Mutating a minibinder against a trafficking protein particle complex subunit

The target is a trafficking protein particle complex subunit from Triparma.

Target sequence: MSYLSLLITSRSGGLIFHTPLSPHTPPLQTNDWLRIGSTFHSLIAISKTATPTTTKEGITKVTCDNINISILSTPTGIKFYLVSDANVTNPPLNEIYAAWSDWVLKNPFYEIDMPVRGERFRREVERICGYTR

Starting binder: SLEAIFDAFFDVFLDIVEIFFPDNPEKREELKRRFEGLKERVENSDDEDDYRMVFEEVLDVFREAFGDSGNSFIYELLKALIESLLN

Predicted complex (target, then binder):
Amino acid sequence: MSYLSLLITSRSGGLIFHTPLSPHTPPLQTNDWLRIGSTFHSLIAISKTATPTTTKEGITKVTCDNINISILSTPTGIKFYLVSDANVTNPPLNEIYAAWSDWVLKNPFYEIDMPVRGERFRREVERICGYTR
Amino acid sequence: SLEAIFDAFFDVFLDIVEIFFPDNPEKREELKRRFEGLKERVENSDDEDDYRMVFEEVLDVFREAFGDSGNSFIYELLKALIESLLN
């Protein structure tokens, strides 16, 4: 089991951060990841409409035969998607969100809805998810 | 209801076509025609099995379209999301 990617989208569904988390992560171009993030956003929005009895945070996990997506929705509308190639019982999304708060939100140059290029945050995510090199 | 769920998903299916094929208007029109044809098959249906078959055929259309463009990973992500919402 390995994590494949972390995606972070804005309230509007724009991709504001992506990092691969494995050498086996498909080497897609940046525009492909932008499209994936937008599609995640649209499908999650529909799930709230189609299944109103979902938890207050909406869908938190999506599992198919070969793909698991663990989802953390924040009160400000930013969403974290942790993609893995197997079911994950305890994804470290809370640790990743704490790193986001420490290294991105506390950055005085942070702008809401703008792409984030924080290399310190990337290294923290890699450490949390066990990805070296 | 399945009809209401299908109508909501159908709008997203059309948006996915626009999102993933921005530079290929012929492919976008082909996919939209196929999706509209599938929508017509369940128009006014109350049968849950008809809607489930159409959802499966939509996934097959996406599998073909993304396979032709080498984006099978994207298809697997879409499949995971759509199937989780149908359960």
């Amino acid at each position: 089991m390995s994590y494949l990617s972390l995606l972070i989208t804005s309230r509007s569904g724009g991709l504001i951060f992506h990092t691969p988390l494995s050498p086996h992560t498909p080497p897609l171009q940046t525009n492909d990841w932008l499209r994936i993030g937008s599609t995640f956003h649209s499908l999650i929005a529909i799930s709230k409409t189609a299944t109103p009895t979902t938890t207050k945070e909406g869908i938190t996990k999506v599992t198919c035969d070969n793909i698991n997506i663990s989802i953390l929705s924040t009160p400000t509308g930013i969403k974290f998607y942790l993609v893995s190639d197997a079911n994950v019982t305890n994804p470290p999304l809370n640790e990743i969100y704490a790193a986001w708060s420490d290294w991105v939100l506390k950055n005085p140059f942070y702008e809401i809805d703008m792409p984030v290029r924080g290399e310190r945050f990337r290294r923290e995510v890699e450490r949390i998810c066990g990805y070296t090199r | 209801s399945l009809e209401a769920i299908f109508d909501a998903f159908f709008d997203v299916f059309l948006d996915i076509v626009e999102i993933f094929f921005p530079d290929n208007p012929e492919k976008r029109e082909e996919l939209k025609r196929r999706f509209e044809g599938l929508k017509e098959r369940v128009e006014n249906s109350d049968d849950e099995d008809d809607y489930r078959m159409v959802f499966e055929e939509v996934l097959d259309v996406f599998r073909e379209a993304f396979g032709d463009s080498g984006n099978s990973f994207i298809y697997e992500l879409l499949k995971a999301l759509i199937e989780s919402l149908l359960n």

All structures and binding outcomes here are computational predictions, and none has been measured.

Problem. The starting binder is our first reference. Its Phe20, in helix 1, rests against target Arg35. Is Phe20Thr predicted to weaken binding?

Solution. Yes, it is. The mutant cannot be placed reliably on the target. Threonine is probably too small to cover the arginine's long side chain.

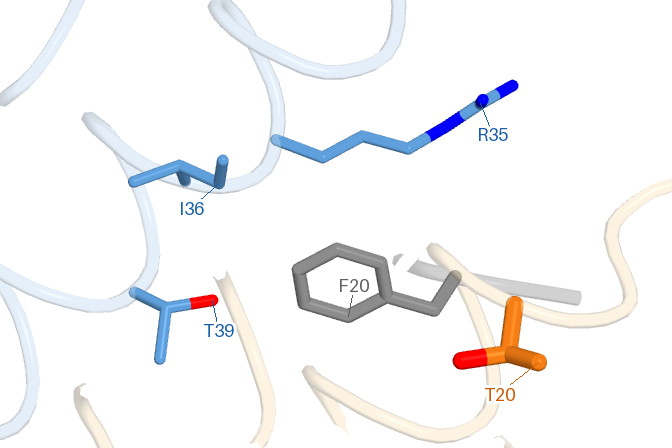
Phe20Thr laid onto the reference pose near target Arg35, Ile36 and Thr39, with the old side chain gray, the new orange and target residues blue. The close-ups each come from a single predicted structure, whose polar contacts are dashed; only those that persist from model to model count as bonds in the text.

Problem. Binder Leu81, in helix 4, nestles among target Phe40, Leu43, Val62 and Ile69. Does Leu81His strengthen predicted binding?

Solution. No, predicted binding weakens, and the binder's position becomes uncertain. A polar ring likely suits this oily pocket poorly.

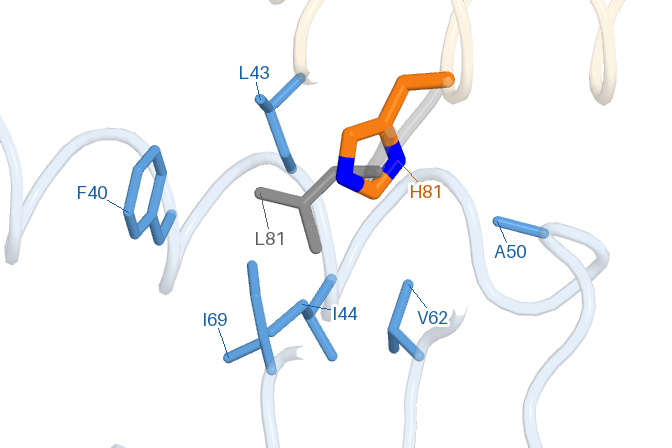
Leu81His with target Phe40, Leu43, Val62 and Ile69.

Problem. Binder Ile19, in helix 1, touches target Arg35 and makes a backbone hydrogen bond to it, while Leu81 fills the oily pocket. Rate Ile19Leu with Leu81Asn as positive, negative or null for predicted affinity.

Solution. Negative, most likely. No dependable bound structure emerges. Polarity at position 81 is again the suspect, though neither mutation is isolated.

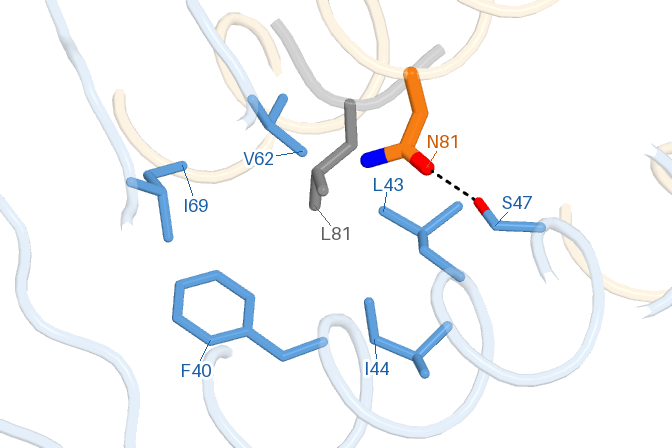
Leu81Asn with target Phe40, Leu43, Val62 and Ile69.

Problem. In binder helix 1, Ala8 touches target Ile46, and Ile19 meets target Arg35. Do Ala8Arg and Ile19Asn weaken modelled binding?

Solution. No, they strengthen it greatly, and this mutant becomes the reference. Both positions keep their contacts. Binder Lys79 gains a salt bridge to target Asp65, while binder Ala80 eases off target Cys64. Polar residues may suit these interface edges, but the contacts do not show which mutation matters.

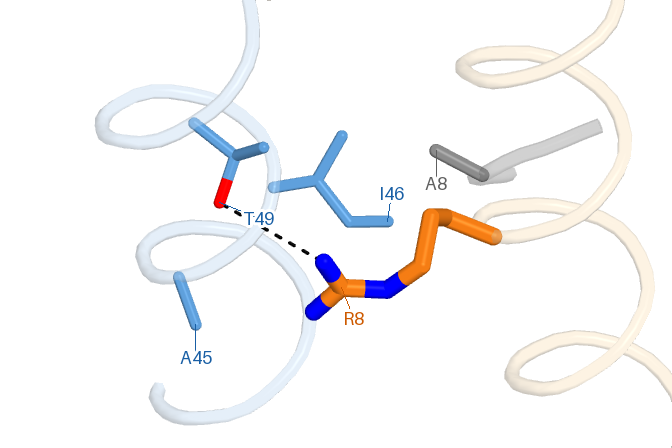
Ala8Arg with target Ala45, Ile46 and Thr49.

Problem. In binder helix 4, Phe73 contacts target Pro26, Leu28, Trp33 and Ile67, and Leu77 contacts target Ile36, Phe40, Ile69 and Val83. Binder Glu76 grazes target Asn66 and Ile67, and binder Glu83 grazes target Cys64. Do Phe73Met, Glu76Thr, Leu77Val and Glu83Ile strengthen predicted binding?

Solution. No, it gets much weaker. Met73 touches just target Trp33 and Val83, and Val77 keeps just Phe40 and Ile69. Thr76 meets target Ile67, while Ile83 finds no lasting partner. Poorer filling of the hydrophobic groove probably explains the loss.

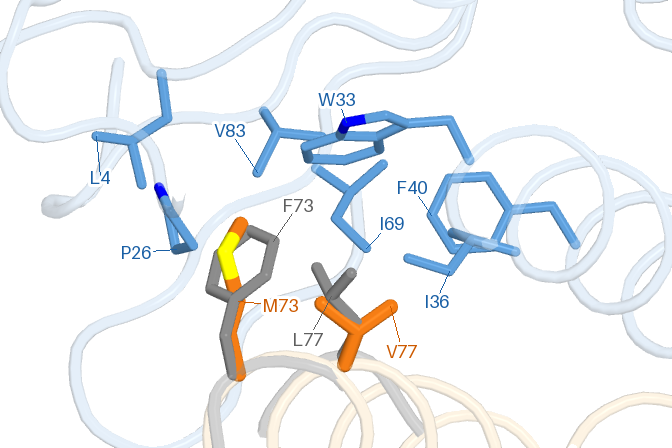
Phe73Met and Leu77Val with target Trp33, Ile36, Phe40, Ile69 and Val83.

Problem. Binder Leu77 sits in that groove, and Ser84, further along helix 4, touches target Val62. Are Leu77Val and Ser84Met together positive, negative or null for computed affinity?

Solution. Strongly negative, most likely. Met84 adds target Ile44, but Val77 retains only target Phe40. Valine seems too short to span the groove.

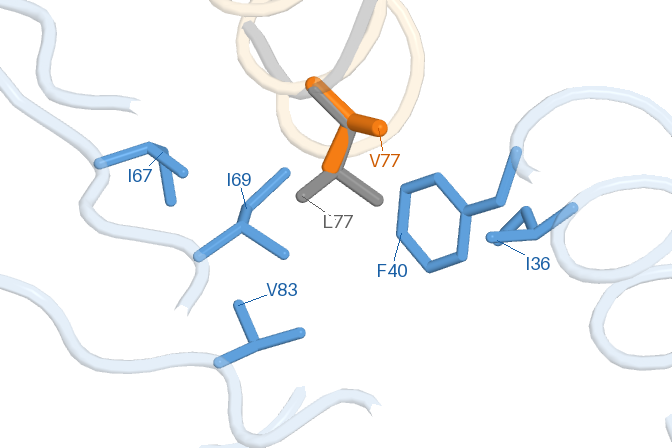
Leu77Val with target Ile36, Phe40, Ile69 and Val83.

Problem. Binder Arg8 touches target Ile46, Phe20 touches target Arg35 and Ile36, Leu81 fills its pocket, and Ser84 meets target Val62. Do Arg8Phe, Phe20His, Leu81Glu and Ser84Gln weaken predicted binding?

Solution. Yes, severely, leaving no trustworthy placement. Burying a charge at position 81 is a plausible cause, although the other mutations may contribute.

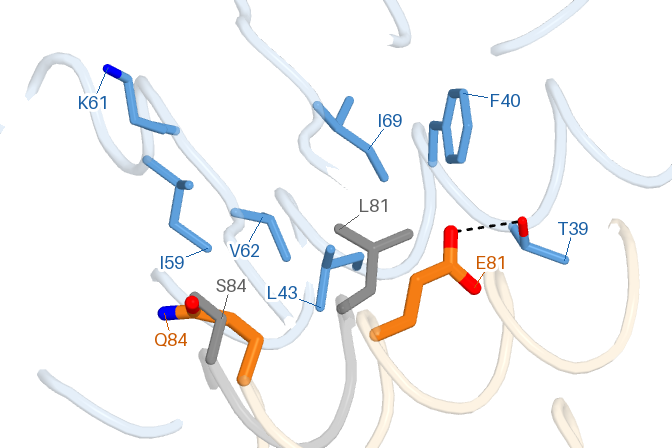
Leu81Glu and Ser84Gln with target Phe40, Leu43, Ile59 and Val62.

Problem. Binder Phe9, in helix 1, lies against target Leu43 and Ile46. Does Phe9Leu strengthen modelled binding?

Solution. No, it stays about the same, so the reference keeps Phe9. Leu9 holds only target Ile46, and binder Leu85 trades target Leu43 for Ile46. A smaller hydrophobic residue apparently suffices.

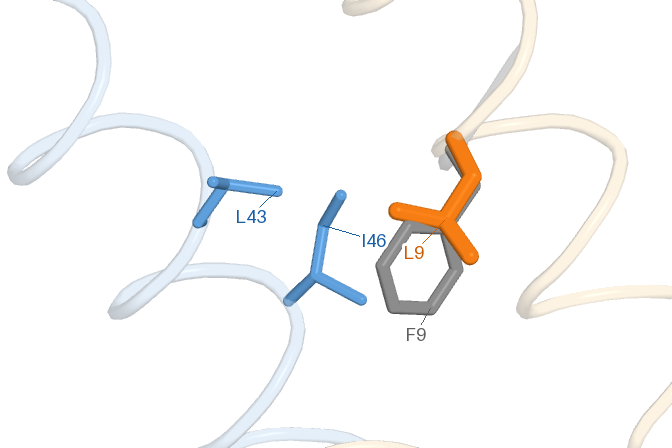
Phe9Leu with target Leu43 and Ile46.

Problem. Binder Asn19 holds target Arg35, and Phe73 sits beside target Trp33. Binder Ala80 skims target Val62, Cys64 and Ile67, while binder Ser84 touches Val62. Rate Asn19Asp, Phe73Tyr, Ala80Phe and Ser84Val together as positive, negative or null for predicted affinity.

Solution. Strongly negative, most likely. The binder shifts. Asp19 keeps its contacts, Tyr73 exchanges target Leu28 for Phe40 and Val83, Phe80 presses on target Val62, and Val84 only brushes target Thr51. Binder Leu77 loses target Ile36. Added bulk may unseat helix 4.

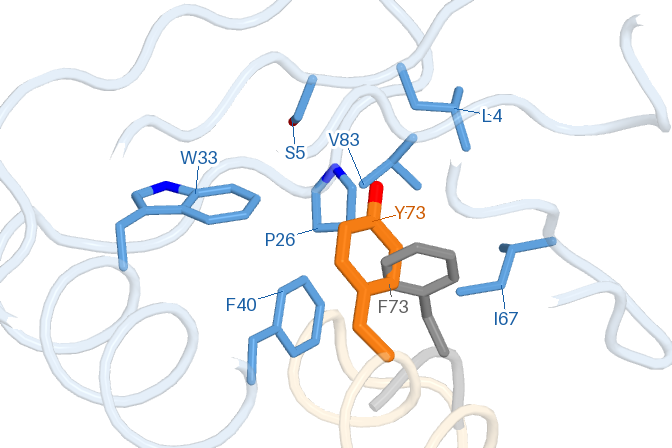
Phe73Tyr with target Pro26, Trp33, Phe40 and Val83, the old binder laid onto the new pose.

Problem. Binder Leu77 contacts target Ile36, Phe40, Ile69 and Val83. Does Leu77Met weaken computed binding?

Solution. No, it looks unaffected, and the reference stands. Met77 keeps all but Ile69. Binder Glu76 gains a hydrogen bond to target Asn66, while binder Lys79 loses its salt bridge. Flexible methionine probably reaches about as deep as leucine.

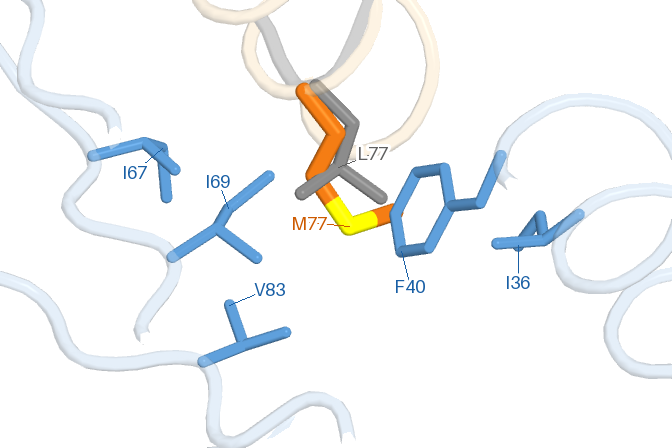
Leu77Met with target Ile36, Phe40, Ile69 and Val83.

Problem. In binder helix 4, Leu77 fills the groove and Ile82 touches target Leu43. Do Leu77Val and Ile82Leu strengthen predicted binding?

Solution. No, it falls sharply. Leu82 preserves its contact, whereas Val77 reaches only target Phe40, suggesting that the shortened side chain is responsible.

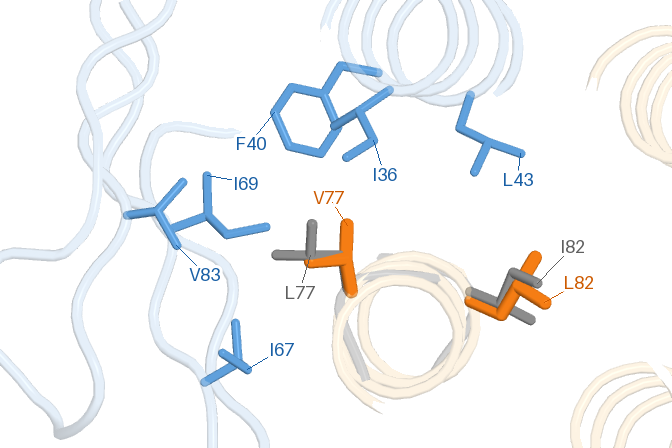
Leu77Val and Ile82Leu with target Ile36, Phe40, Leu43 and Ile69.

Problem. Binder Asn71, in the loop before helix 4, lightly brushes target Leu28. Is Asn71Lys positive, negative or null for expected affinity?

Solution. Strongly positive, most likely, and this mutant becomes the reference. Lys71 lies against target Asp32 and forms a salt bridge with it. Binder Ile74 also reaches Asp32, though binder Leu81 loses target Val62 and Ile69. The new charge pair probably drives the gain.

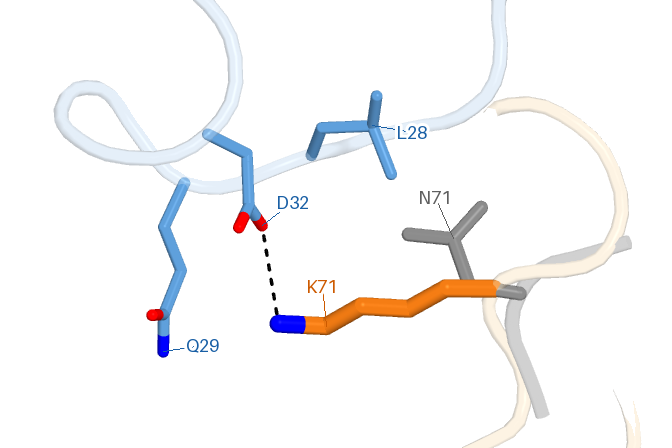
Asn71Lys with target Leu28, Gln29 and Asp32.

Problem. Binder Asp23 lies in a loop, without persistent target contact. Does Asp23Gly weaken predicted binding?

Solution. No, it looks unchanged, and the mutation is not kept. Gly23 likewise has no regular partner, which probably explains the tolerance.

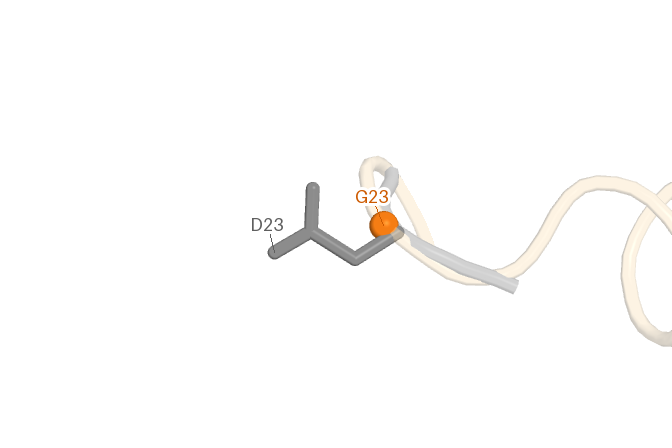
Asp23Gly, with no target residue near enough to draw.

Problem. Binder Val12, in helix 1, touches target Ser42 and Leu43. Binder Phe73 now contacts target Leu4, Pro26, Trp33 and Ile67, while binder Leu77 fills the groove and Ser84 meets target Val62. Do Val12Met, Phe73Met, Leu77Ile and Ser84Met strengthen modelled binding?

Solution. No, it becomes far weaker. Met12 keeps its partners and Met84 adds target Ile59, but Met73 loses target Ile67, and Ile77 loses target Ile69 and Val83. Isoleucine, like valine, branches beside the backbone and may fit the groove badly. Losing the aromatic ring could also matter.

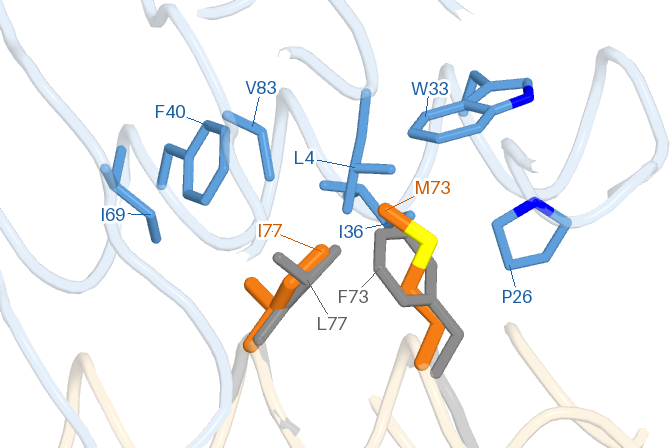
Phe73Met and Leu77Ile with target Trp33, Ile36, Phe40, Ile69 and Val83.

Problem. Binder loop residue Asn44 has no stable target partner. In helix 4, Glu76 grazes target Ile67, Leu78 touches target Thr39, and Leu85 touches target Leu43. Rate Asn44Arg, Glu76Lys, Leu78Phe and Leu85Ile together as positive, negative or null for predicted affinity.

Solution. Positive, most likely, making this the reference. Phe78 adds target Ile36 and Phe40, Ile85 adds target Ser47, and Lys76 settles against target Ile67, while Arg44 remains unengaged. Broader packing probably helps, but no single mutation can be credited.

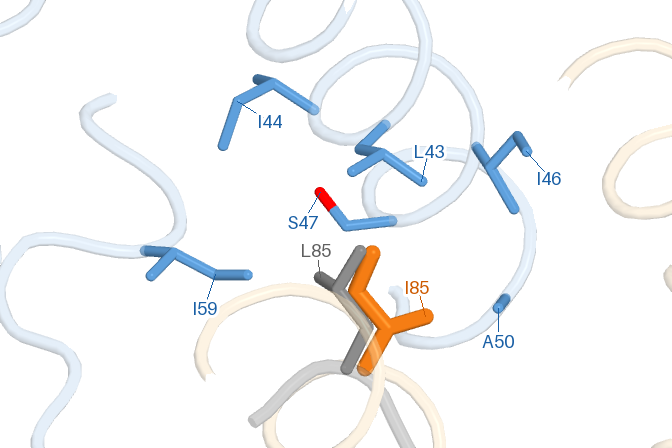
Leu85Ile with target Leu43, Ile46, Ser47 and Ile59.

Problem. Binder Phe20 covers target Arg35 and Ile36. Binder Lys79, in helix 4, touches target Cys64 and pairs with Asp65. Do Phe20Asp and Lys79Tyr weaken predicted binding?

Solution. Yes, greatly. Asp20 forms a salt bridge with target Arg35 but sits near the like charge of target Asp32. Tyr79 keeps Cys64 without the charge pair. The binder shifts, and its Arg8 leaves target Ile46 and Thr49. Repulsion, lost packing and the broken salt bridge may all contribute.

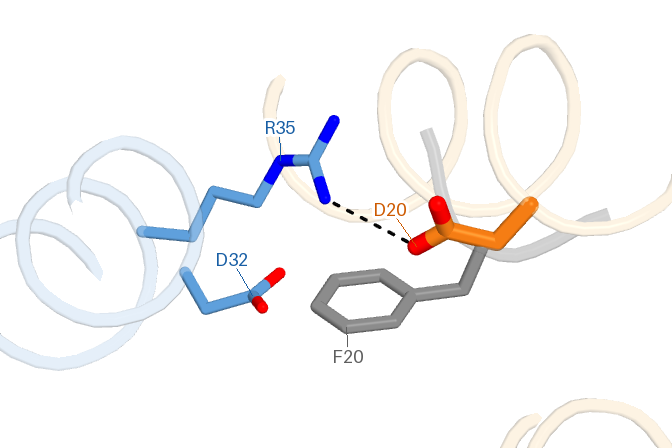
Phe20Asp with target Asp32 and Arg35, the old binder laid onto the new pose.

The best design carries Ala8Arg, Ile19Asn, Asn44Arg, Asn71Lys, Glu76Lys, Leu78Phe and Leu85Ile. Its interface is confidently modelled, and it is predicted to bind far better than the starting binder.

Final binder: SLEAIFDRFFDVFLDIVENFFPDNPEKREELKRRFEGLKERVERSDDEDDYRMVFEEVLDVFREAFGDSGKSFIYKLFKALIESILN

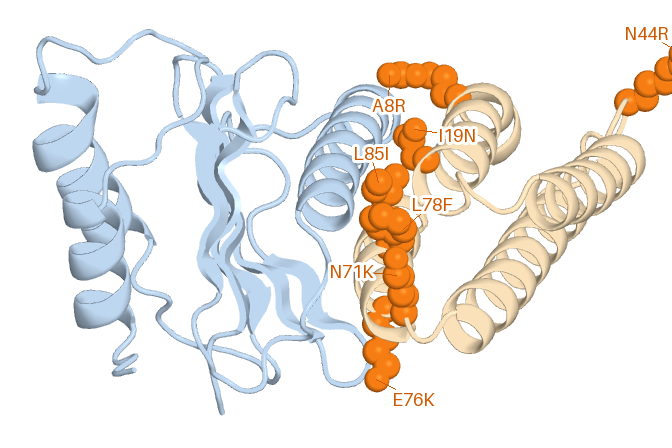
The final complex, with the target pale blue, the binder pale orange and the mutated side chains as orange spheres.

The predictions favor a hydrophobic face on binder helix 4: Phe73 beside target Trp33, leucine or methionine at 77 reaching target Val83, and Leu81 against target Phe40 and Leu43. Binder Phe78 and Ile85, introduced within a group, extend that face. Helix 1 supplies phenylalanine or leucine at 9 against target Ile46, and Phe20 over target Arg35 and Ile36.

Around this core, they favor binder Lys71 opposite target Asp32, and binder Arg8 and Asn19 as a pair. Binder Lys79 complements target Asp65, though that salt bridge may be dispensable. They argue against polar or charged residues at binder positions 20 and 81. On the evidence of combined mutations only, they also discourage valine or isoleucine at 77 and replacing Phe73 or Ser84.